# Varying a minibinder against a DUF6593 protein

The target is a DUF6593 domain-containing protein from Agaricaceae.

Target sequence: MYTNNPYAQGGWYNPANPQTINTERSANTHAAQPSILGALPYPFPSTGGPQHLTFHFTYSTTSILNCSVYGPASKKYIEVSTDMNQRPHVTVFRKYDGSVLATIEWQQRPLVEISGVLGRQYVAQWLPLSPNQSCRVMDARGIKYVWTPVGDAIHLHPYNMPPTQQIIKVHRQAGTVTLDMTTEAVQAGLLETALVATVALQSGRNID

Starting binder sequence: SSEASVQRLVAQLERVMGGAVDPEIARSLYRLLRPNMPSMVDFILTFTDAELEEFGKLLIALVRQ

A model of the two together, with the target as the first chain:
Amino acid sequence: MYTNNPYAQGGWYNPANPQTINTERSANTHAAQPSILGALPYPFPSTGGPQHLTFHFTYSTTSILNCSVYGPASKKYIEVSTDMNQRPHVTVFRKYDGSVLATIEWQQRPLVEISGVLGRQYVAQWLPLSPNQSCRVMDARGIKYVWTPVGDAIHLHPYNMPPTQQIIKVHRQAGTVTLDMTTEAVQAGLLETALVATVALQSGRNID
Amino acid sequence: SSEASVQRLVAQLERVMGGAVDPEIARSLYRLLRPNMPSMVDFILTFTDAELEEFGKLLIALVRQ
């Protein structure tokens, strides 16, 4: 049952048991299909607010590790796939043209690589837990950001700003994960980084 | 180059929207998309005319706000 715990609703972080923050139990087993009328609970939930660049992670299985990522105009931008029959499991992010944007290798200590953006390194080095384990710090293009749970969502905000001044918001609704990016986030070059981080943080797996 | 890719995108937007894109808007689009080039522009260039018009309006709204 969901409570007021922000990680229980999103499955992102439990300070008492960090391994459970990546569990897919609360993410549900079925993603909304792009062709299903009424798959979105609200057609324009932020119509009165600023414009965002929005991506939807639509699960074809029980896990975000196998999903399709749809951007504006309902265009599929990325296919996320993980072959569960191979060891170690490797999650591959493929662009529309079939080229590999990024990989996550699910070894005991998972490894991430984002083509042209982030050299191969441990996810724990890329998204370290803060000392009090309340958030994760991310360096991107020489600037520090913080992923912080806020309500039923997770916000990315600059390191020196409060979580209410987020430039990216990740939230879950109706069996999908939604990534909203402000102009500032796009101009900061955070698109690929945010897409991969969203999958890592929503994977239900240990990333440390 | 990133400039050539943005010029191609601007030309496609002008074609679909039936009018010239303000040079200041074009520069703002370059700044918005530059960190994600060329993969983002190559992606947008696969859009149908209707998809491109929809996304182009969003992009312009993003750089004007």

All structures and binding outcomes here are computed predictions, and nothing has been measured.

1. What does L32R/D42S do to the starting design? Binder Leu32, in helix 2, rests against target Thr183, Val186 and Gln187, while Asp42 in helix 3 only grazes target Tyr96. Predicted binding is much weaker, so the start remains the incumbent, the best design so far. The variant has no reliable bound position. A charge may be unwelcome beside the target's nonpolar Val186, though either substitution could be responsible.

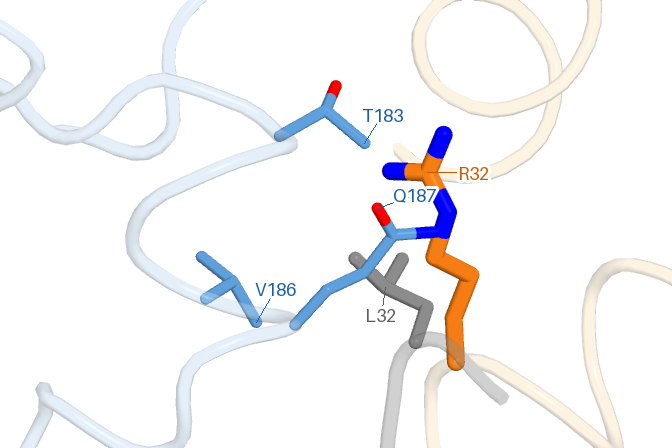
L32R overlaid on the earlier pose, with the old side chain in gray, the new one in orange and target Thr183, Val186 and Gln187 in blue. Dashes in these pictures mark polar contacts in a single prediction; only those that persist from model to model count as bonds in the text.

2. How does E51W/F55M fare in helix 4? Binder Glu51 touches target Ala73 and forms a salt bridge with Lys75, and binder Phe55 lies against target Leu53 and Pro72. This is a far poorer predicted binder, with no convincing placement on the target. Losing the charge pair, the aromatic ring or both could explain it.

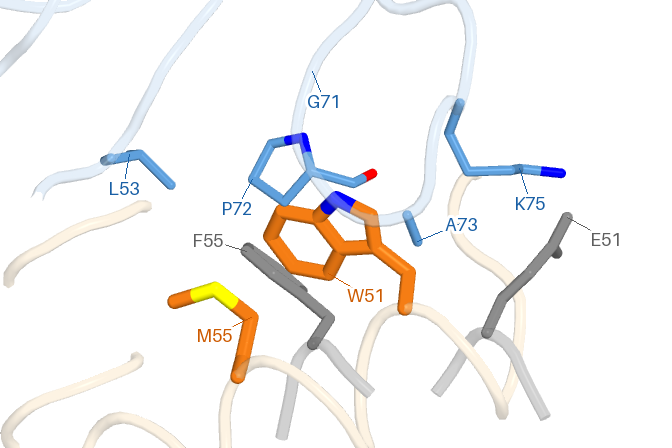
E51W/F55M overlaid on the earlier pose, near target Leu53, Pro72, Ala73 and Lys75.

3. What about L32K/L62V? Binder Leu32 sits on the target helix bearing Val186, while Leu62 in helix 4 touches target Gln51 and His52 and hydrogen-bonds through its backbone to Thr183. The pair is expected to hurt. Its docking is uncertain, but a positive charge at position 32 is again a plausible cause.

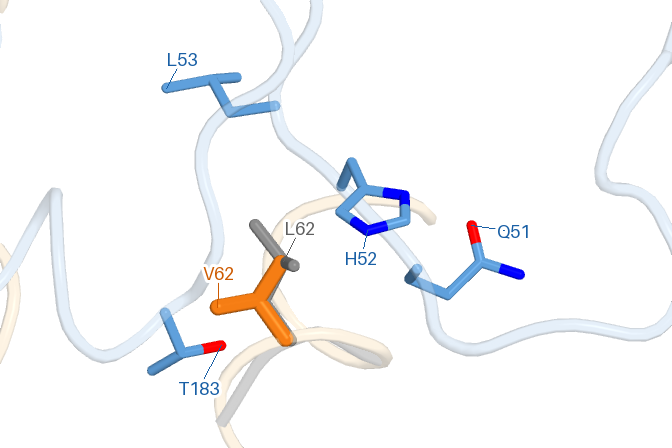
L62V overlaid on the earlier pose, near target Gln51, His52, Leu53 and Thr183.

4. What happens with L32F alone? It replaces the same leucine, which meets target Thr183, Val186 and Gln187. Predicted affinity is much higher, and this variant becomes the incumbent. Phe32 lies on Val186 and Gln187, binder Asn36 now joins it there, and the backbone of binder Ser39 gains a hydrogen bond to target Tyr77. A broad, uncharged ring probably covers this patch better and helps seat its neighbors.

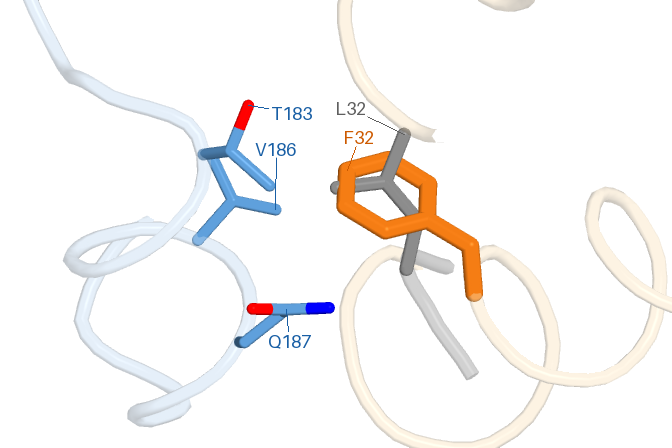
L32F beside target Thr183, Val186 and Gln187.

5. How does the incumbent respond to M40V/L58A? Binder Met40, in helix 3, nestles among the target's Phe55, Pro72, Tyr77 and Leu191, and Leu58 in helix 4 touches target Gln51. The substitutions are predicted to impair binding severely. No dependable complex emerges. Both side chains become shorter, which likely leaves gaps in the packing, though their effects cannot be separated.

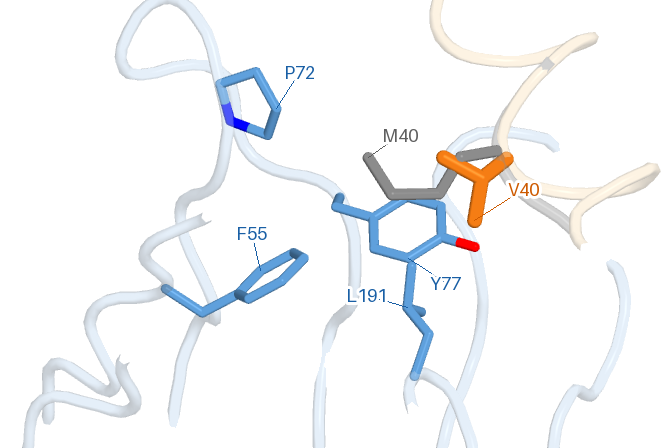
M40V overlaid on the earlier pose, among target Phe55, Pro72, Tyr77 and Leu191.

6. What is the effect of P35D? Binder Pro35, in helix 2, makes a backbone hydrogen bond to target Arg141. The variant is a better predicted binder, so P35D is carried forward with L32F. Asp35 keeps that bond. Elsewhere, binder Asp42 and Thr46 settle against target Tyr96 and binder Glu54 reaches target Ala73, while binder Ser39 loses its bonds to target Tyr77. A negative charge may suit the neighborhood of Arg141, or removing proline may relax the helix, but no new salt bridge appears.

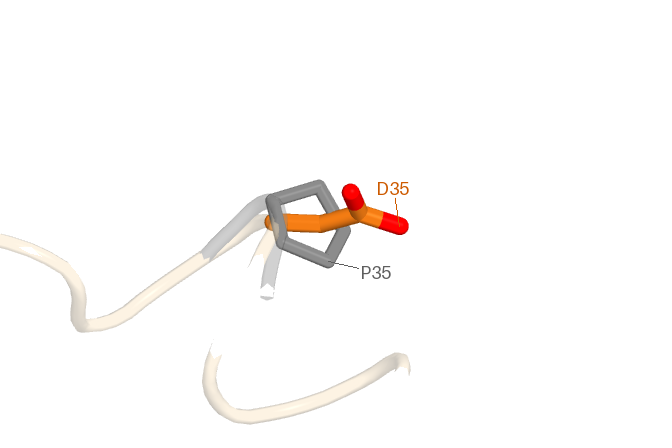
P35D, with no target residue near enough to be drawn.

7. What do the histidines of N36H/S39H bring? Binder Asn36, in helix 2, touches target Val186 and Gln187, and Ser39 in helix 3 hydrogen-bonds to target Glu192. Predicted affinity is lower. His36 keeps the packing and adds a bond to the Gln187 backbone. His39 touches target Leu101 and bonds to target Lys95 and the Ser115 backbone, but no longer bonds to Glu192. The new contacts may not repay that loss or the cost of fitting bulkier rings.

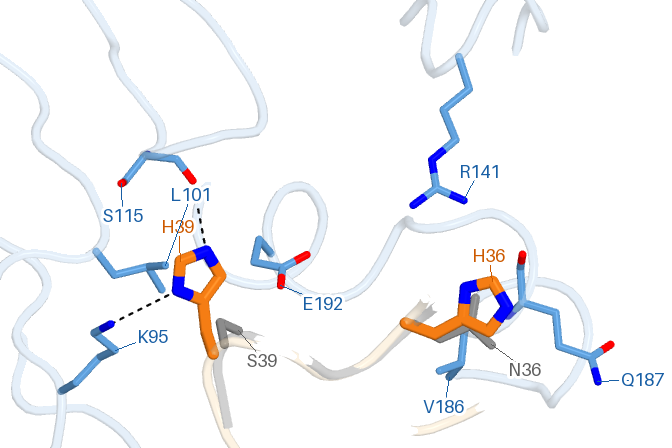
N36H/S39H among target Lys95, Leu101, Ser115, Val186, Gln187 and Glu192.

8. Does K57Y make a difference? Binder Lys57, in helix 4, has no lasting contact with the target. The substitution is expected to hurt a great deal. Tyr57 finds no partner either, and binder Asp42, Glu54 and Leu58 lose their packing against target Tyr96, Ala73 and Pro72, respectively, although other contacts form. The effect seems indirect, and the contacts do not explain its size.

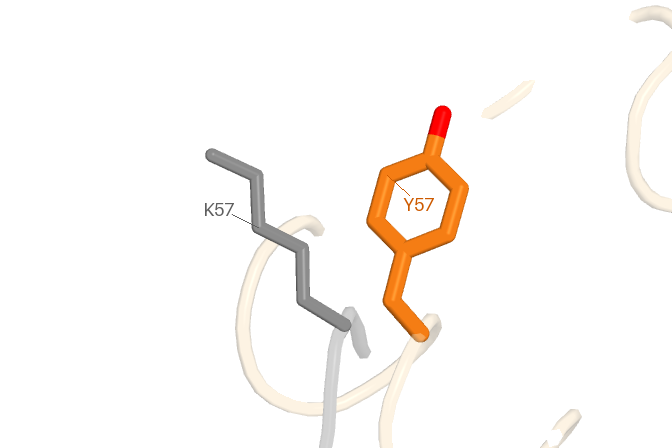
K57Y, with no target residue within drawing distance.

9. What follows from E51Q? Binder Glu51 lies against target Ala73 and Lys75 and pairs with the lysine's charge. Predicted binding is far weaker. Gln51 still touches both residues but loses the salt bridge, and binder Asp42 and Thr46 slip off target Tyr96. Because glutamine has nearly the shape of glutamate, the negative charge is very likely what matters.

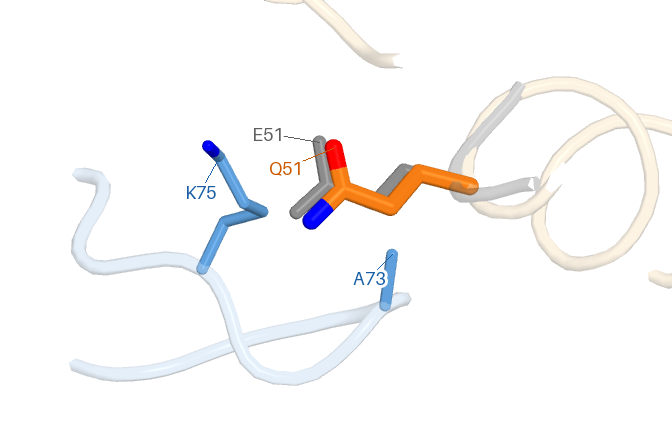
E51Q beside target Ala73 and Lys75.

10. How does F47E/L58Y compare? Binder Phe47, in the loop between helices 3 and 4, leans on target Lys75, and binder Leu58 now touches target Pro72. The result is a much poorer predicted binder that cannot be placed with confidence. Glutamate could in principle pair with Lys75, but it gives up the ring's packing, and tyrosine may crowd Pro72. Either could be the cause.

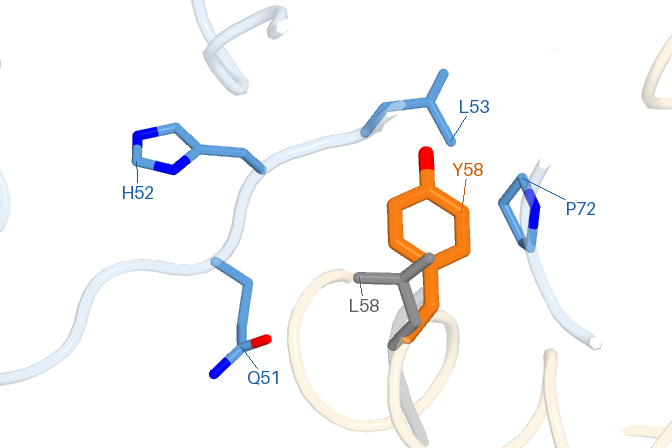
L58Y overlaid on the earlier pose, near target Gln51, His52, Leu53 and Pro72.

11. What does N36R do by itself? The binder's Asn36 rests on target Val186 and Gln187. This substitution is predicted to impair binding. Arg36 gives up that packing and brings its positive charge close to target Arg141, so it probably incurs repulsion with little in return.

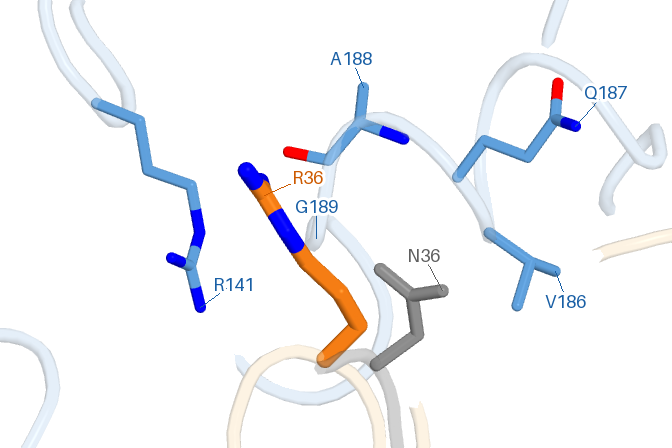
N36R near target Arg141, Val186, Gln187 and Gly189.

12. And E54F, in helix 4? Binder Glu54 touches target Ala73. Predicted affinity comes out much lower. Phe54 makes no persistent contact, and binder Leu58 parts from target Pro72 amid other rearrangements. The ring apparently finds no pocket, so the binder may be trading a well-solvated, helix-friendly residue for exposed hydrophobic surface.

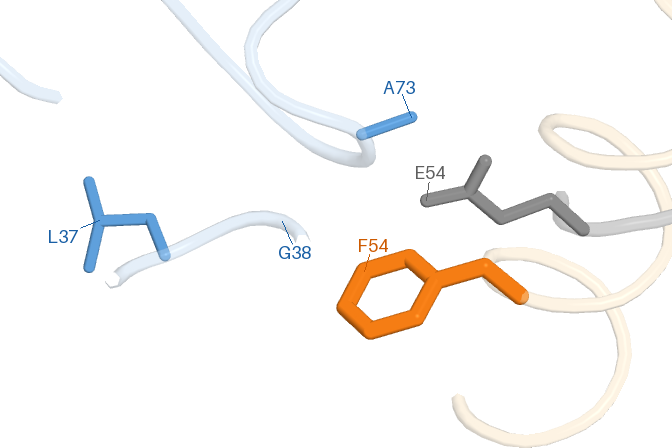
E54F with target Leu37, Gly38 and Ala73.

13. What comes of the combination N36R/L62V? Binder Asn36 touches target Val186 and Gln187, while binder Leu62 meets target Gln51 and Thr183, with a backbone hydrogen bond to the latter. Predicted binding is stronger, and both substitutions enter the incumbent. Val62 sits against target Thr183, Val186 and Gln187, its backbone bonded to Gln187. Arg36 is still near the like charge of target Arg141, but now packs against it and Gly189 and bonds to the Gln187 backbone. Only L62V separates this from variant 11, so the smaller valine may let the binder settle where the arginine is useful. Whether L62V would help alone is untested.

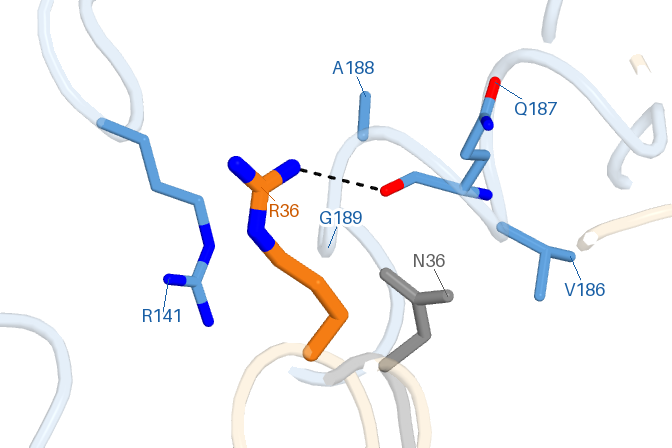
N36R in the N36R/L62V variant, near target Arg141, Val186, Gln187 and Gly189.

14. What happens when E51R reverses a charge? Binder Glu51 still touches target Ala73 and forms its salt bridge with Lys75. Binding is predicted to be far weaker, and the modelled complex becomes unreliable. Arginine would face a positive lysine, which fits the inference from variants 2 and 9 that this position needs an acid.

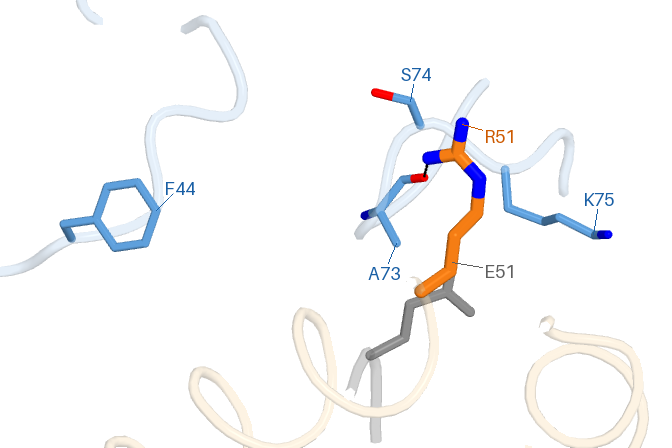
E51R overlaid on the earlier pose, near target Phe44, Ala73, Ser74 and Lys75.

15. How does F32W/A61T turn out? Binder Phe32 covers target Val186 and Gln187, and Ala61 in helix 4 touches target Gln51. The pair is expected to hurt badly. The binder shifts on the target: Trp32 keeps Gln187 but leaves Val186 for target Pro34, and Thr61 merely brushes target Gln51 and Thr183. Tryptophan may be too large for the patch, or branched threonine may sit poorly in the helix.

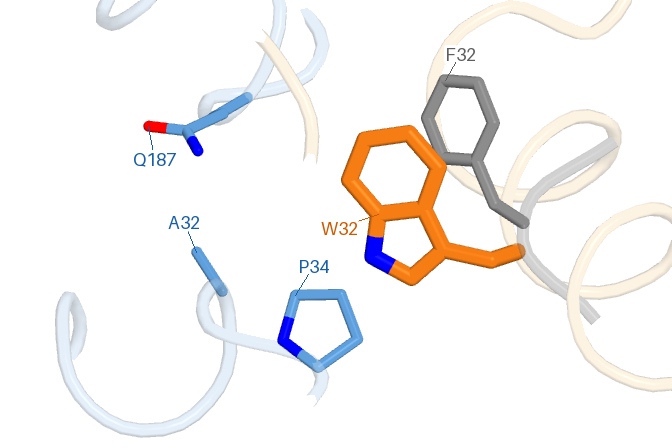
F32W with the old binder overlaid on the new pose, near target Ala32, Pro34 and Gln187.

16. What does Q7R change? Binder Gln7, in helix 1, makes no sustained contact with the target. Predicted binding is about the same, and the incumbent stays. Arg7 does not engage the target either, as might be expected away from the interface.

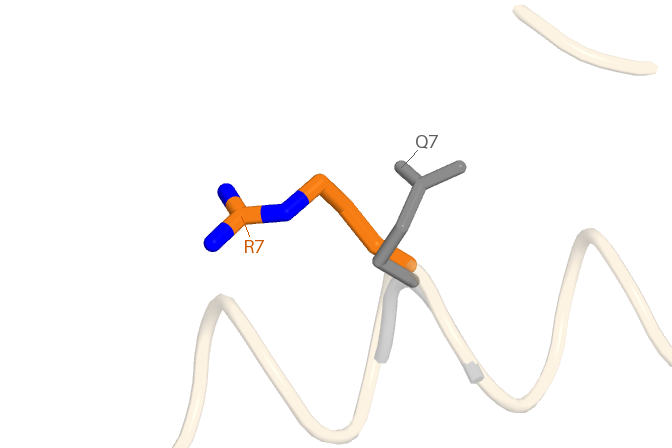
Q7R, with no target residue close enough to show.

The best design overall is variant 13, which carries L32F/P35D/N36R/L62V. It is a far better predicted binder than the start, and its interface is modelled with confidence.

Final binder sequence: SSEASVQRLVAQLERVMGGAVDPEIARSLYRFLRDRMPSMVDFILTFTDAELEEFGKLLIAVVRQ

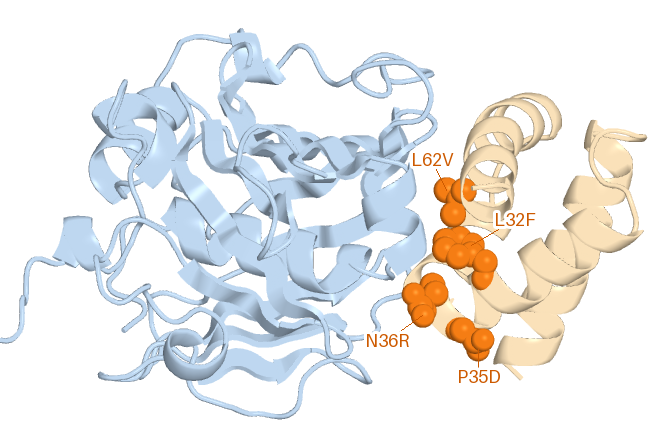
The whole final complex, with the target in pale blue, the binder in pale orange and the side chains that differ from the start as orange spheres.

Against this target, the predictions favor well-fitted nonpolar side chains on the target helix around Val186 and Gln187. At binder position 32 that means phenylalanine over leucine, and at 62 it means valine when Arg36 accompanies it. Nearby, aspartate is preferred to proline at 35. The clearest charge preference is for glutamate at 51, opposite target Lys75.

The favored design also keeps large hydrophobic residues across the rest of the site. Binder Met40 fills the space among target Phe55, Pro72, Tyr77 and Leu191. Binder Phe43, never varied, lies against target Lys75, Tyr77 and Tyr96, and binder Phe47, Phe55 and Leu58 cover the target surface around Leu53 and Pro72. A small polar Ser39 supplies hydrogen bonds to target Tyr77 and Glu192.

The predictions disfavor removing the acid at binder position 51, introducing Arg36 while Leu62 remains, and putting aromatic rings in place of Glu54 or Lys57. On the less certain evidence of paired substitutions, they also argue against a positive charge or tryptophan at 32, histidines at 36 and 39, and shrinking or adding polarity to the hydrophobic residues at 40, 47 and 58.